Redesigning a minibinder for phosphoribosylpyrophosphate synthetase

The starting design is an 84-residue helical minibinder that rests its first two helices, and the loop between them, against phosphoribosylpyrophosphate synthetase from Bacteroidota. None of these binders has been made or tested, so every structure and binding effect is a prediction.

Target, possibly one domain of the enzyme: MKNYNSLNDALKDLRQRGYTANFKTQKVCLYCGDLDMRLDPQDFNVDESYRFPENINGVSCLLLAITSSGGLKGTLLDDYNTGPANINEAMMEKLNAHIQHAISG

Starting design: MKKVLKELYRAFSKKPEPKNPELPLDLMKEIKKVLDSKDGSLRDAIELVRKLKEEDVKKIEDEYDREIAIELFEDAIEILEKNQ

Folding the sequences together gives this model.
Amino acid sequence: MKNYNSLNDALKDLRQRGYTANFKTQKVCLYCGDLDMRLDPQDFNVDESYRFPENINGVSCLLLAITSSGGLKGTLLDDYNTGPANINEAMMEKLNAHIQHAISG
Amino acid sequence: MKKVLKELYRAFSKKPEPKNPELPLDLMKEIKKVLDSKDGSLRDAIELVRKLKEEDVKKIEDEYDREIAIELFEDAIEILEKNQ
């Protein structure tokens, strides 16, 4: 796991390493707006996770590097919206270990 | 159409990573743009990729990336033709 000084440095390095797609969480899946494509929980894995201190809005953010089973690589930038109220159990199980790990690390 | 894009990216992910990491996703976006257009078809997407292979590949200055791009174009044409 690398240590990045800022969110922008992390994004730049991850994009250079092929994580070029942009993911958003939805209740039951990840959404890739670049391709209008949805990934079910069983079709992706989190490769890396990073947490950065609060930005302009006073909210720290979580950055995940994600690879789908088909090989699509991208990032998920999440500012505490990934939780039980916003996603279903299958998505939480896939993401929660990385959320918890990033917080504890 | 979602099936075709998934097949394209699966094939692209098997290639070595280009120095310009945007190459595979940019190609997929161009193909999707053609397929999503009101009059767009798989034939139109095939013609796009053939034109890129014949004309635009020469504009890629880096030899390593150029060779990867050629393989991406060839795989894309094969997949698009299979799905006609």
């Amino acid at each position: 796991m690398k240590n990045y000084n800022s969110l922008n440095d992390a994004l730049k390095d991850l994009r250079q390493r092929g994580y070029t797609a942009n993911f958003k969480t939805q209740k039951v899946c990840l959404y890739c707006g670049d391709l209008d494509m949805r990934l079910d929980p069983q079709d992706f894995n989190v490769d890396e996770s990073y947490r950065f201190p609060e930005n302009i809005n006073g909210v720290s953010c979580l950055l995940l590097a994600i690879t789908s089973s088909g090989g699509l690589k991208g990032t998920l930038l999440d500012d505490y919206n990934t939780g039980p109220a916003n996603i279903n159990e299958a998505m939480m199980e896939k993401l929660n270990a990385h959320i918890q790990h990033a917080i504890s690390g | 159409m979602k099936k075709v894009l998934k097949e394209l990216y699966r094939a692209f992910s098997k290639k070595p990573e280009p120095k310009n990491p945007e190459l595979p996703l940019d190609l997929m976006k161009e193909i999707k743009k053609v397929l999503d257009s009101k009059d767009g078809s798989l034939r139109d997407a095939i013609e796009l990729v053939r034109k890129l292979k014949e004309e635009d590949v020469k504009k890629i200055e880096d030899e390593y990336d150029r060779e990867i791009a050629i393989e991406l174009f060839e795989d894309a044409i094969e997949i698009l033709e299979k799905n006609q």

On the binder's first helix, Y9 lies against target L72, while S13 sits on target G71 and hydrogen-bonds to the backbone of target G70. In the loop, P21 meets target R15, Q16 and T20. On the second helix, L25, M28 and K32 gather around target L35. Binder K2, E17, E22 and K29 form salt bridges with target D36, K73, R15 and D34, respectively.

Each round applies swaps to the parent, the best design so far. Swaps are always in the binder, and carry forward only when the variant becomes the parent.

What happens with L5->Y, M28->K and K29->A? Computed binding goes down sharply. The variant has no dependable placement, so its new contacts are unknown. Still, M28->K puts a charge where methionine covered the hydrophobic target L35, and alanine cannot keep the salt bridge to target D34. Either could be costly.

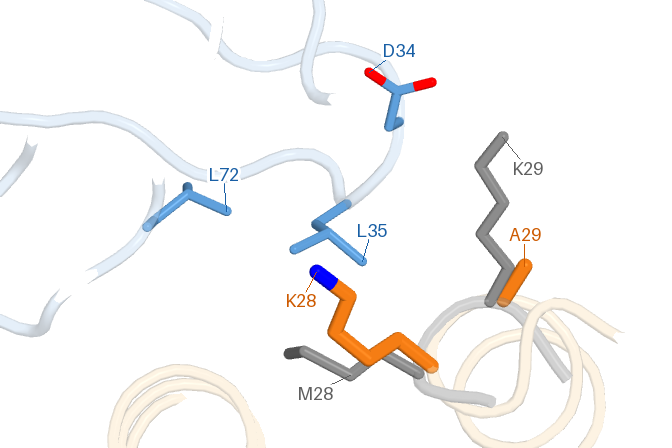
M28->K and K29->A near target D34, L35 and L72, with old side chains gray, new ones orange and target residues blue. These views use one predicted model apiece and draw its polar contacts as dashes; the text counts only contacts that most of the models share.

How do R10->V, E17->L and L25->F fare? This is expected to be a much weaker binder, with no clear docking position. Binder L25 fitted against target T20, A21 and L35, where a rigid ring may be awkward. E17->L also removes the charge that paired with target K73.

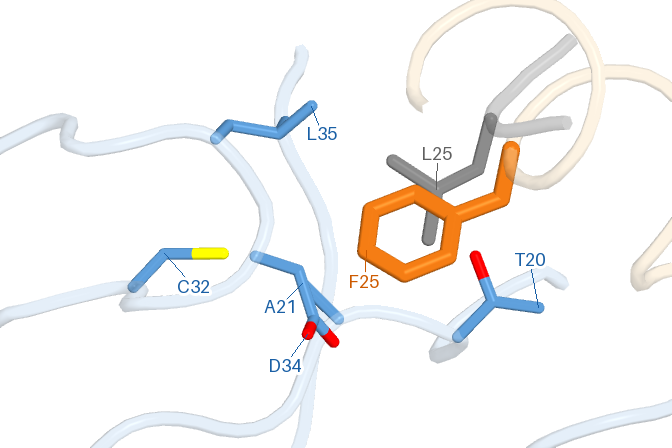
L25->F beside target T20, A21, D34 and L35.

What about Y9->F with S13->T? Computed binding falls steeply, and the model cannot settle on a complex. Phenylalanine drops the hydroxyl from the ring that met target L72. Threonine adds a methyl where serine lay close to target G70 and G71, which might crowd that loop.

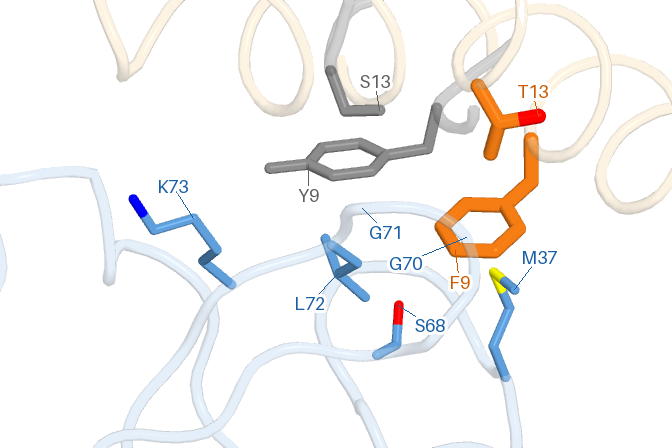
Y9->F and S13->T near target G70, G71 and L72.

What follows from L5->Y and K29->L? A far weaker binder is expected, and its placement is uncertain. Binder L5 only grazed target L35 and M37, which need not mean there is room for tyrosine. Leucine at 29 offers no charge to target D34.

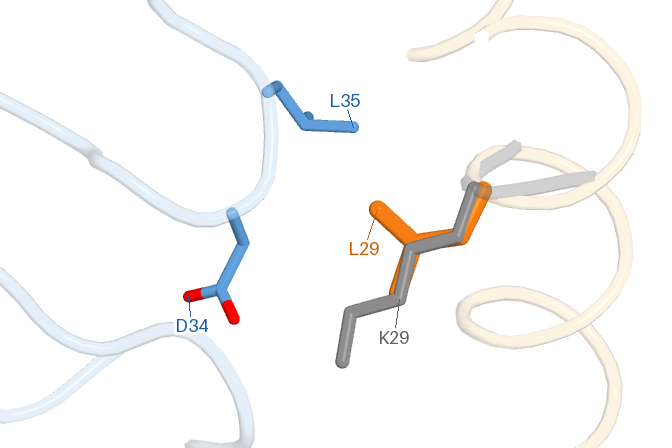
K29->L next to target D34 and L35.

Where do P24->N and D44->L lead? Computed binding goes down a long way. Neither original residue touches the target consistently, and the variant cannot be placed reliably, so contacts do not explain this. An effect on the binder's own fold is possible.

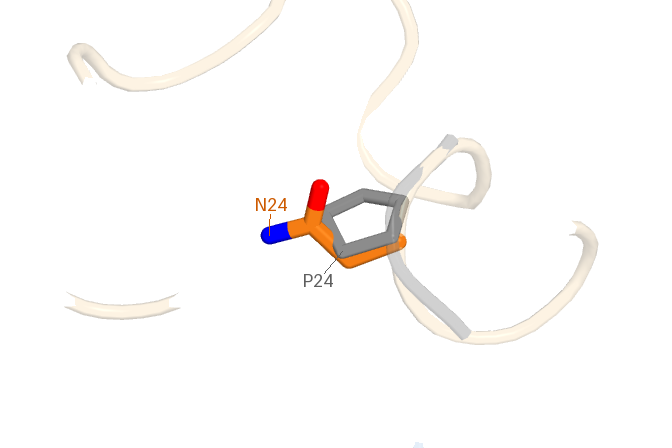
P24->N, with no target residue near enough to draw.

How does P21->Q combine with L25->Y? The result is expected to be a much weaker binder, without a trustworthy bound structure. Glutamine replaces a rigid ring that rested on target R15, Q16 and T20, perhaps loosening the binder's loop. Tyrosine again brings aromatic bulk toward target A21 and L35.

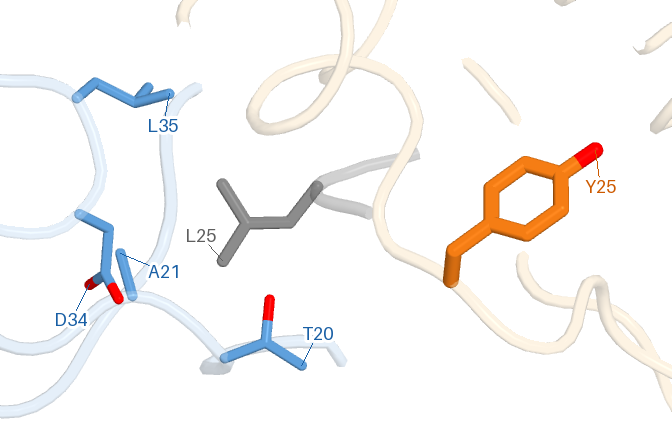
L25->Y beside target T20, A21 and L35.

What do K2->R, K6->R and S13->E do? They send computed binding sharply down and leave the docking unresolved. The arginines preserve charge, though not shape, near target D36 and M37. Glutamate is the bigger change, a long acid where a small serine hydrogen-bonded to the backbone of target G70.

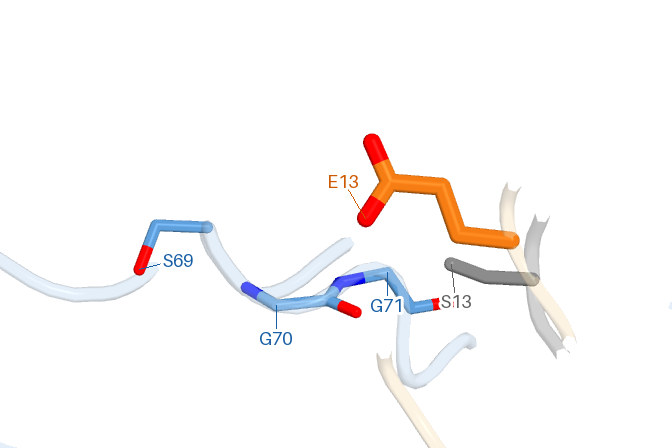
S13->E near target S69, G70 and G71.

And Y9->F with E30->A? Again a far weaker binder is expected, with no firm placement. Binder E30 had no lasting target contact, so suspicion falls on the change facing target L72. Y9->F has now featured in two large losses, though never alone.

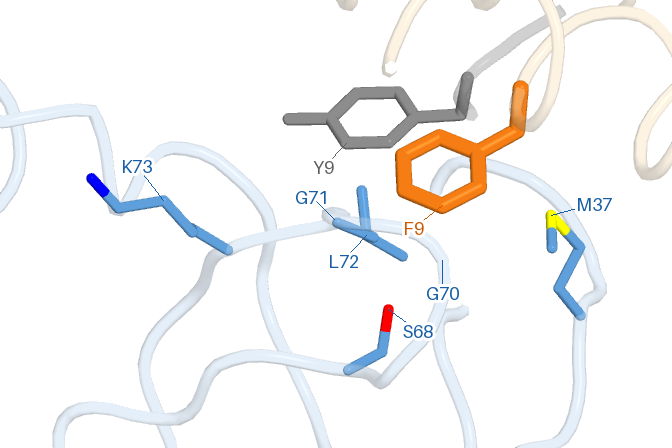
Y9->F near target M37, G71 and L72.

What comes of R10->P, E17->P and M28->A? Computed binding goes up, and this variant becomes the parent. Binder P10 rests on target G70, which arginine only brushed. Yet P17 gives up the salt bridge to target K73, A28 scarcely reaches target L35, and the hydrogen bonds from binder S13 to target G70 and binder K19 to target Q16 disappear. The contacts explain the gain poorly; the prolines may favor a helpful backbone shape.

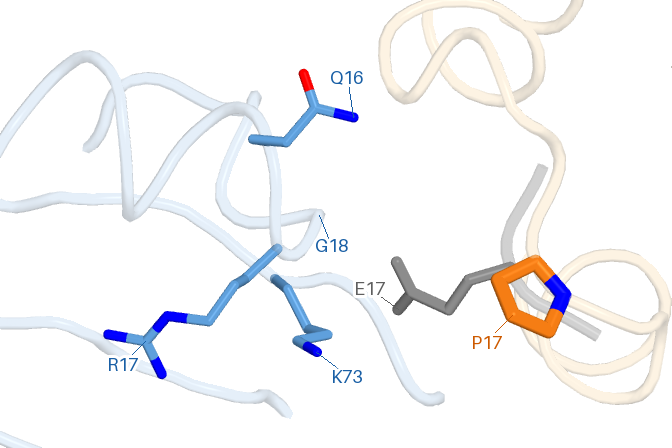
E17->P near target Q16, G18 and K73.

How does this parent take Y9->W, A28->L and K29->G? Computed binding drops heavily, and no convincing complex emerges. Tryptophan may be too large for the spot on target G71 and L72, and leucine adds bulk near target L35. Glycine removes the salt bridge to target D34 and tends to destabilize helices.

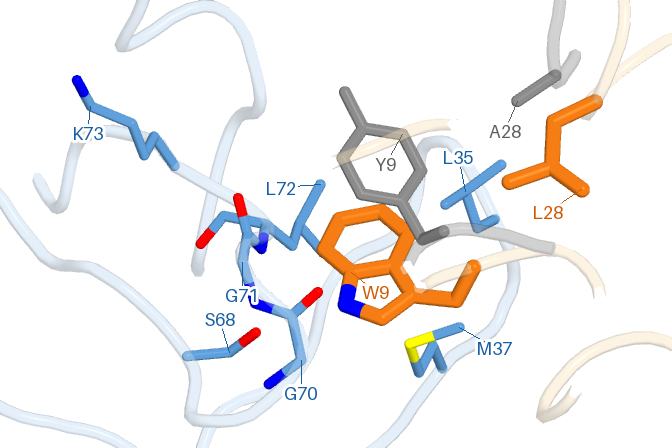
Y9->W and A28->L near target L35, G71 and L72.

What is the effect of S13->Q, P21->L and K32->S? The variant is expected to be a much weaker binder, and where it sits is unclear. Position 13 grows beside target G71, position 21 loses its ring beside target R15 and Q16, and serine is probably too short to replace lysine across target L35 and D36.

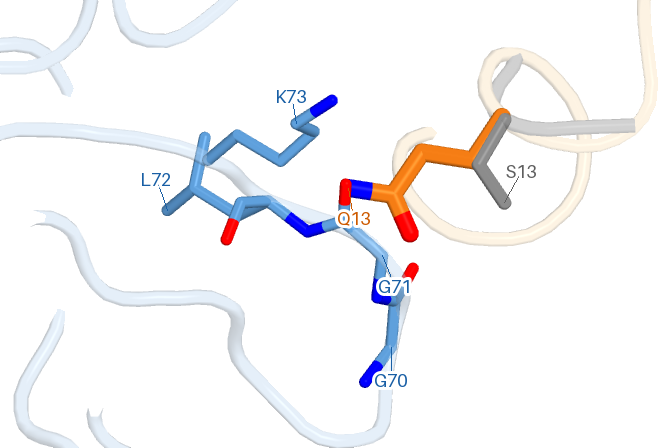
S13->Q near target G70, G71 and L72.

What if the swaps are E22->N and K29->A? Computed binding goes far down, with no reliable docking. Both remove a charge that formed a salt bridge, from binder E22 to target R15 and from binder K29 to target D34. These pairings probably help orient the second helix, though their shares cannot be separated.

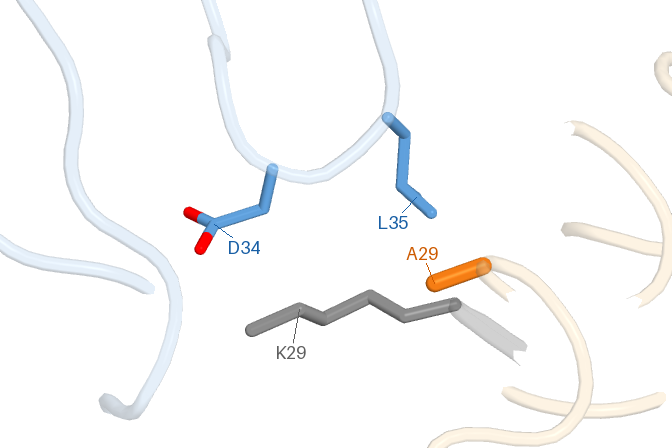
K29->A next to target D34 and L35.

How do L5->M, P10->T and P21->L turn out? Expect a far weaker binder, whose position the model cannot fix. Methionine is a mild change near target L35 and M37, but the other swaps remove the prolines lying on target G70 and on target R15 and Q16. Threonine, like the earlier valine at 10, branches close to the backbone and may suit this helix poorly.

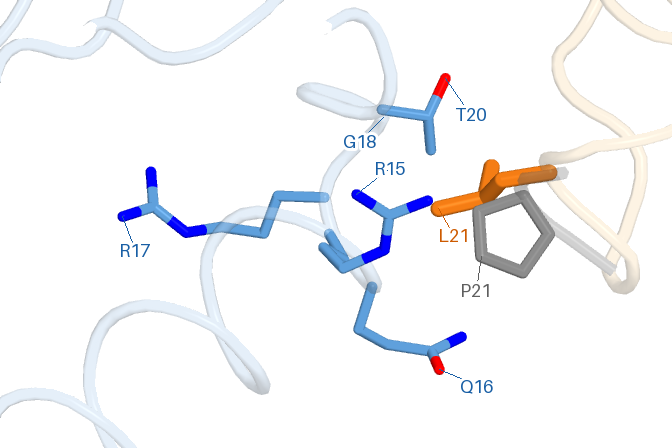
P21->L near target R15, Q16 and T20.

What happens with P10->A and L25->M? This is expected to be a stronger binder, and it takes over as parent. Binder A10 only skims target G70, and M25 keeps leucine's contacts with target A21 and L35 but not T20 and D34. Elsewhere, binder K6 now leans on target M37, binder A28 meets target L35, and the backbone of binder K19 regains its hydrogen bond to target Q16, although binder E22 leaves target T20. Flexible methionine and helix-friendly alanine may together let the surfaces settle.

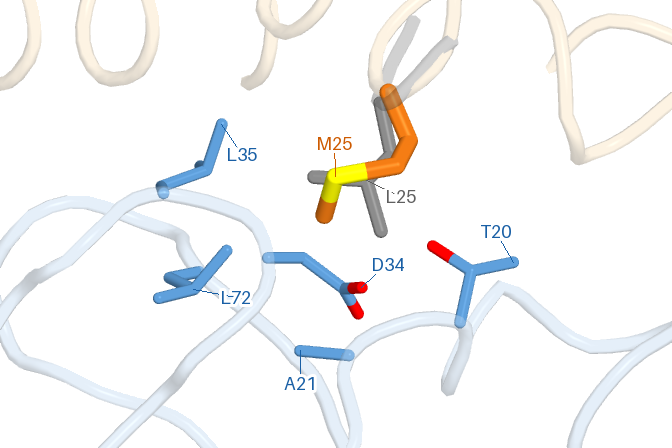
L25->M beside target T20, A21 and L35.

What about K6->P, Y9->M and I79->V? Computed binding goes up, making this the new parent. Binder P6 keeps the contact with target M37, and M9 holds target L35 and L72 while releasing G71. Binder L5 now nestles against target L35 as binder A28 eases away, and position 79 stays off the interface. A pliable chain at 9 may fit these leucines better than a ring, although no swap is isolated.

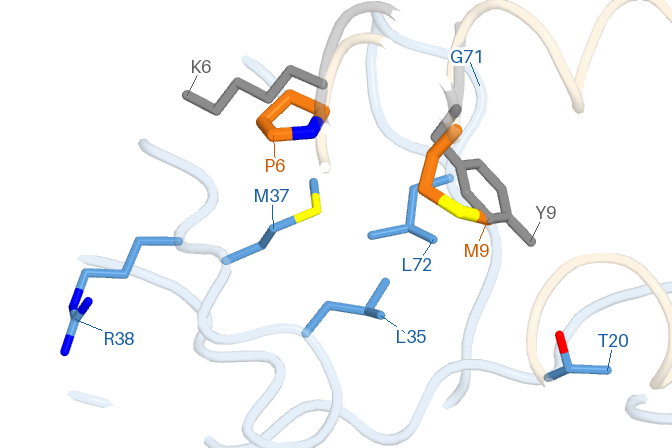
Y9->M and K6->P near target L35, M37 and L72.

How do K19->A, K29->Y and K32->Q fare? Computed binding goes down steeply, and the placement becomes unreliable. Binder K19 bonded to target Q16 through its backbone, which alanine could also do. The likelier cost is losing both positive charges beside target D34 and D36.

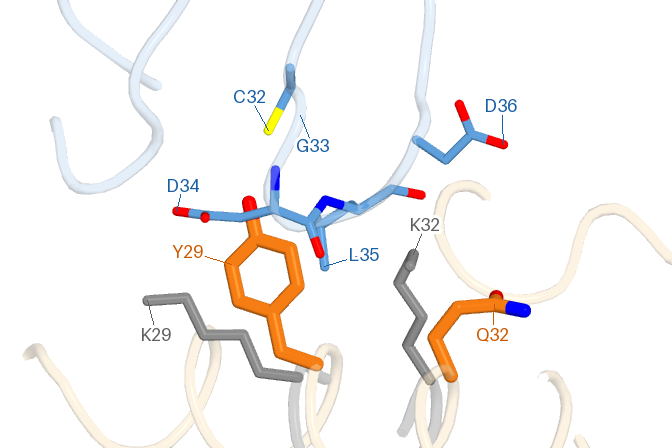
K32->Q and K29->Y near target D34, L35 and D36.

The best design overall comes from round 15. It carries K6->P, Y9->M, R10->A, E17->P, L25->M, M28->A and I79->V, and is expected to be a much stronger binder than the start, with a confidently modelled interface.

Final design: MKKVLPELMAAFSKKPPPKNPELPMDLAKEIKKVLDSKDGSLRDAIELVRKLKEEDVKKIEDEYDREIAIELFEDAIEVLEKNQ

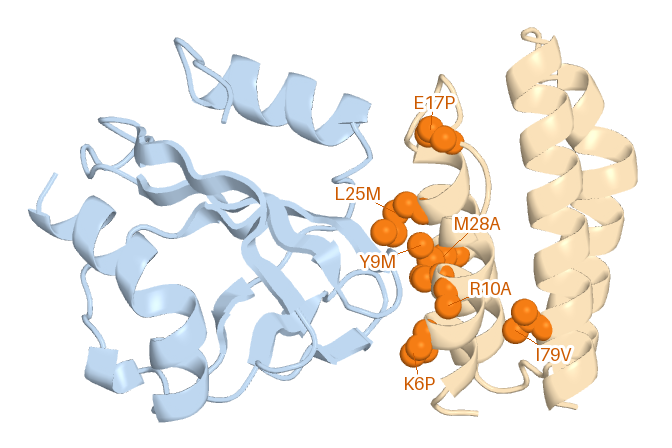
The whole final complex, with the target pale blue, the binder pale orange and side chains that differ from the start as orange spheres.

For this target, the predictions favor nonpolar, nonaromatic side chains around its L35, M37 and L72: binder L5, P6, M9 and M25, with small alanines nearby at 10 and 28. They favor a small S13 against target G71, and P21 against target R15 and Q16, with the backbone of binder K19 bonded to target Q16. Around this patch, they favor binder E22 paired with target R15, binder K29 paired with target D34, and the long binder K32 lying across target D34 to D36. The salt bridge to target K73 appears dispensable.

The predictions disfavor new aromatic rings at binder positions 5, 9 and 25, larger residues at 13, replacing P21, and removing the charges at 22, 29 or 32. Since every round combines swaps, these preferences remain inferences, best supported where a pattern repeats, as at K29.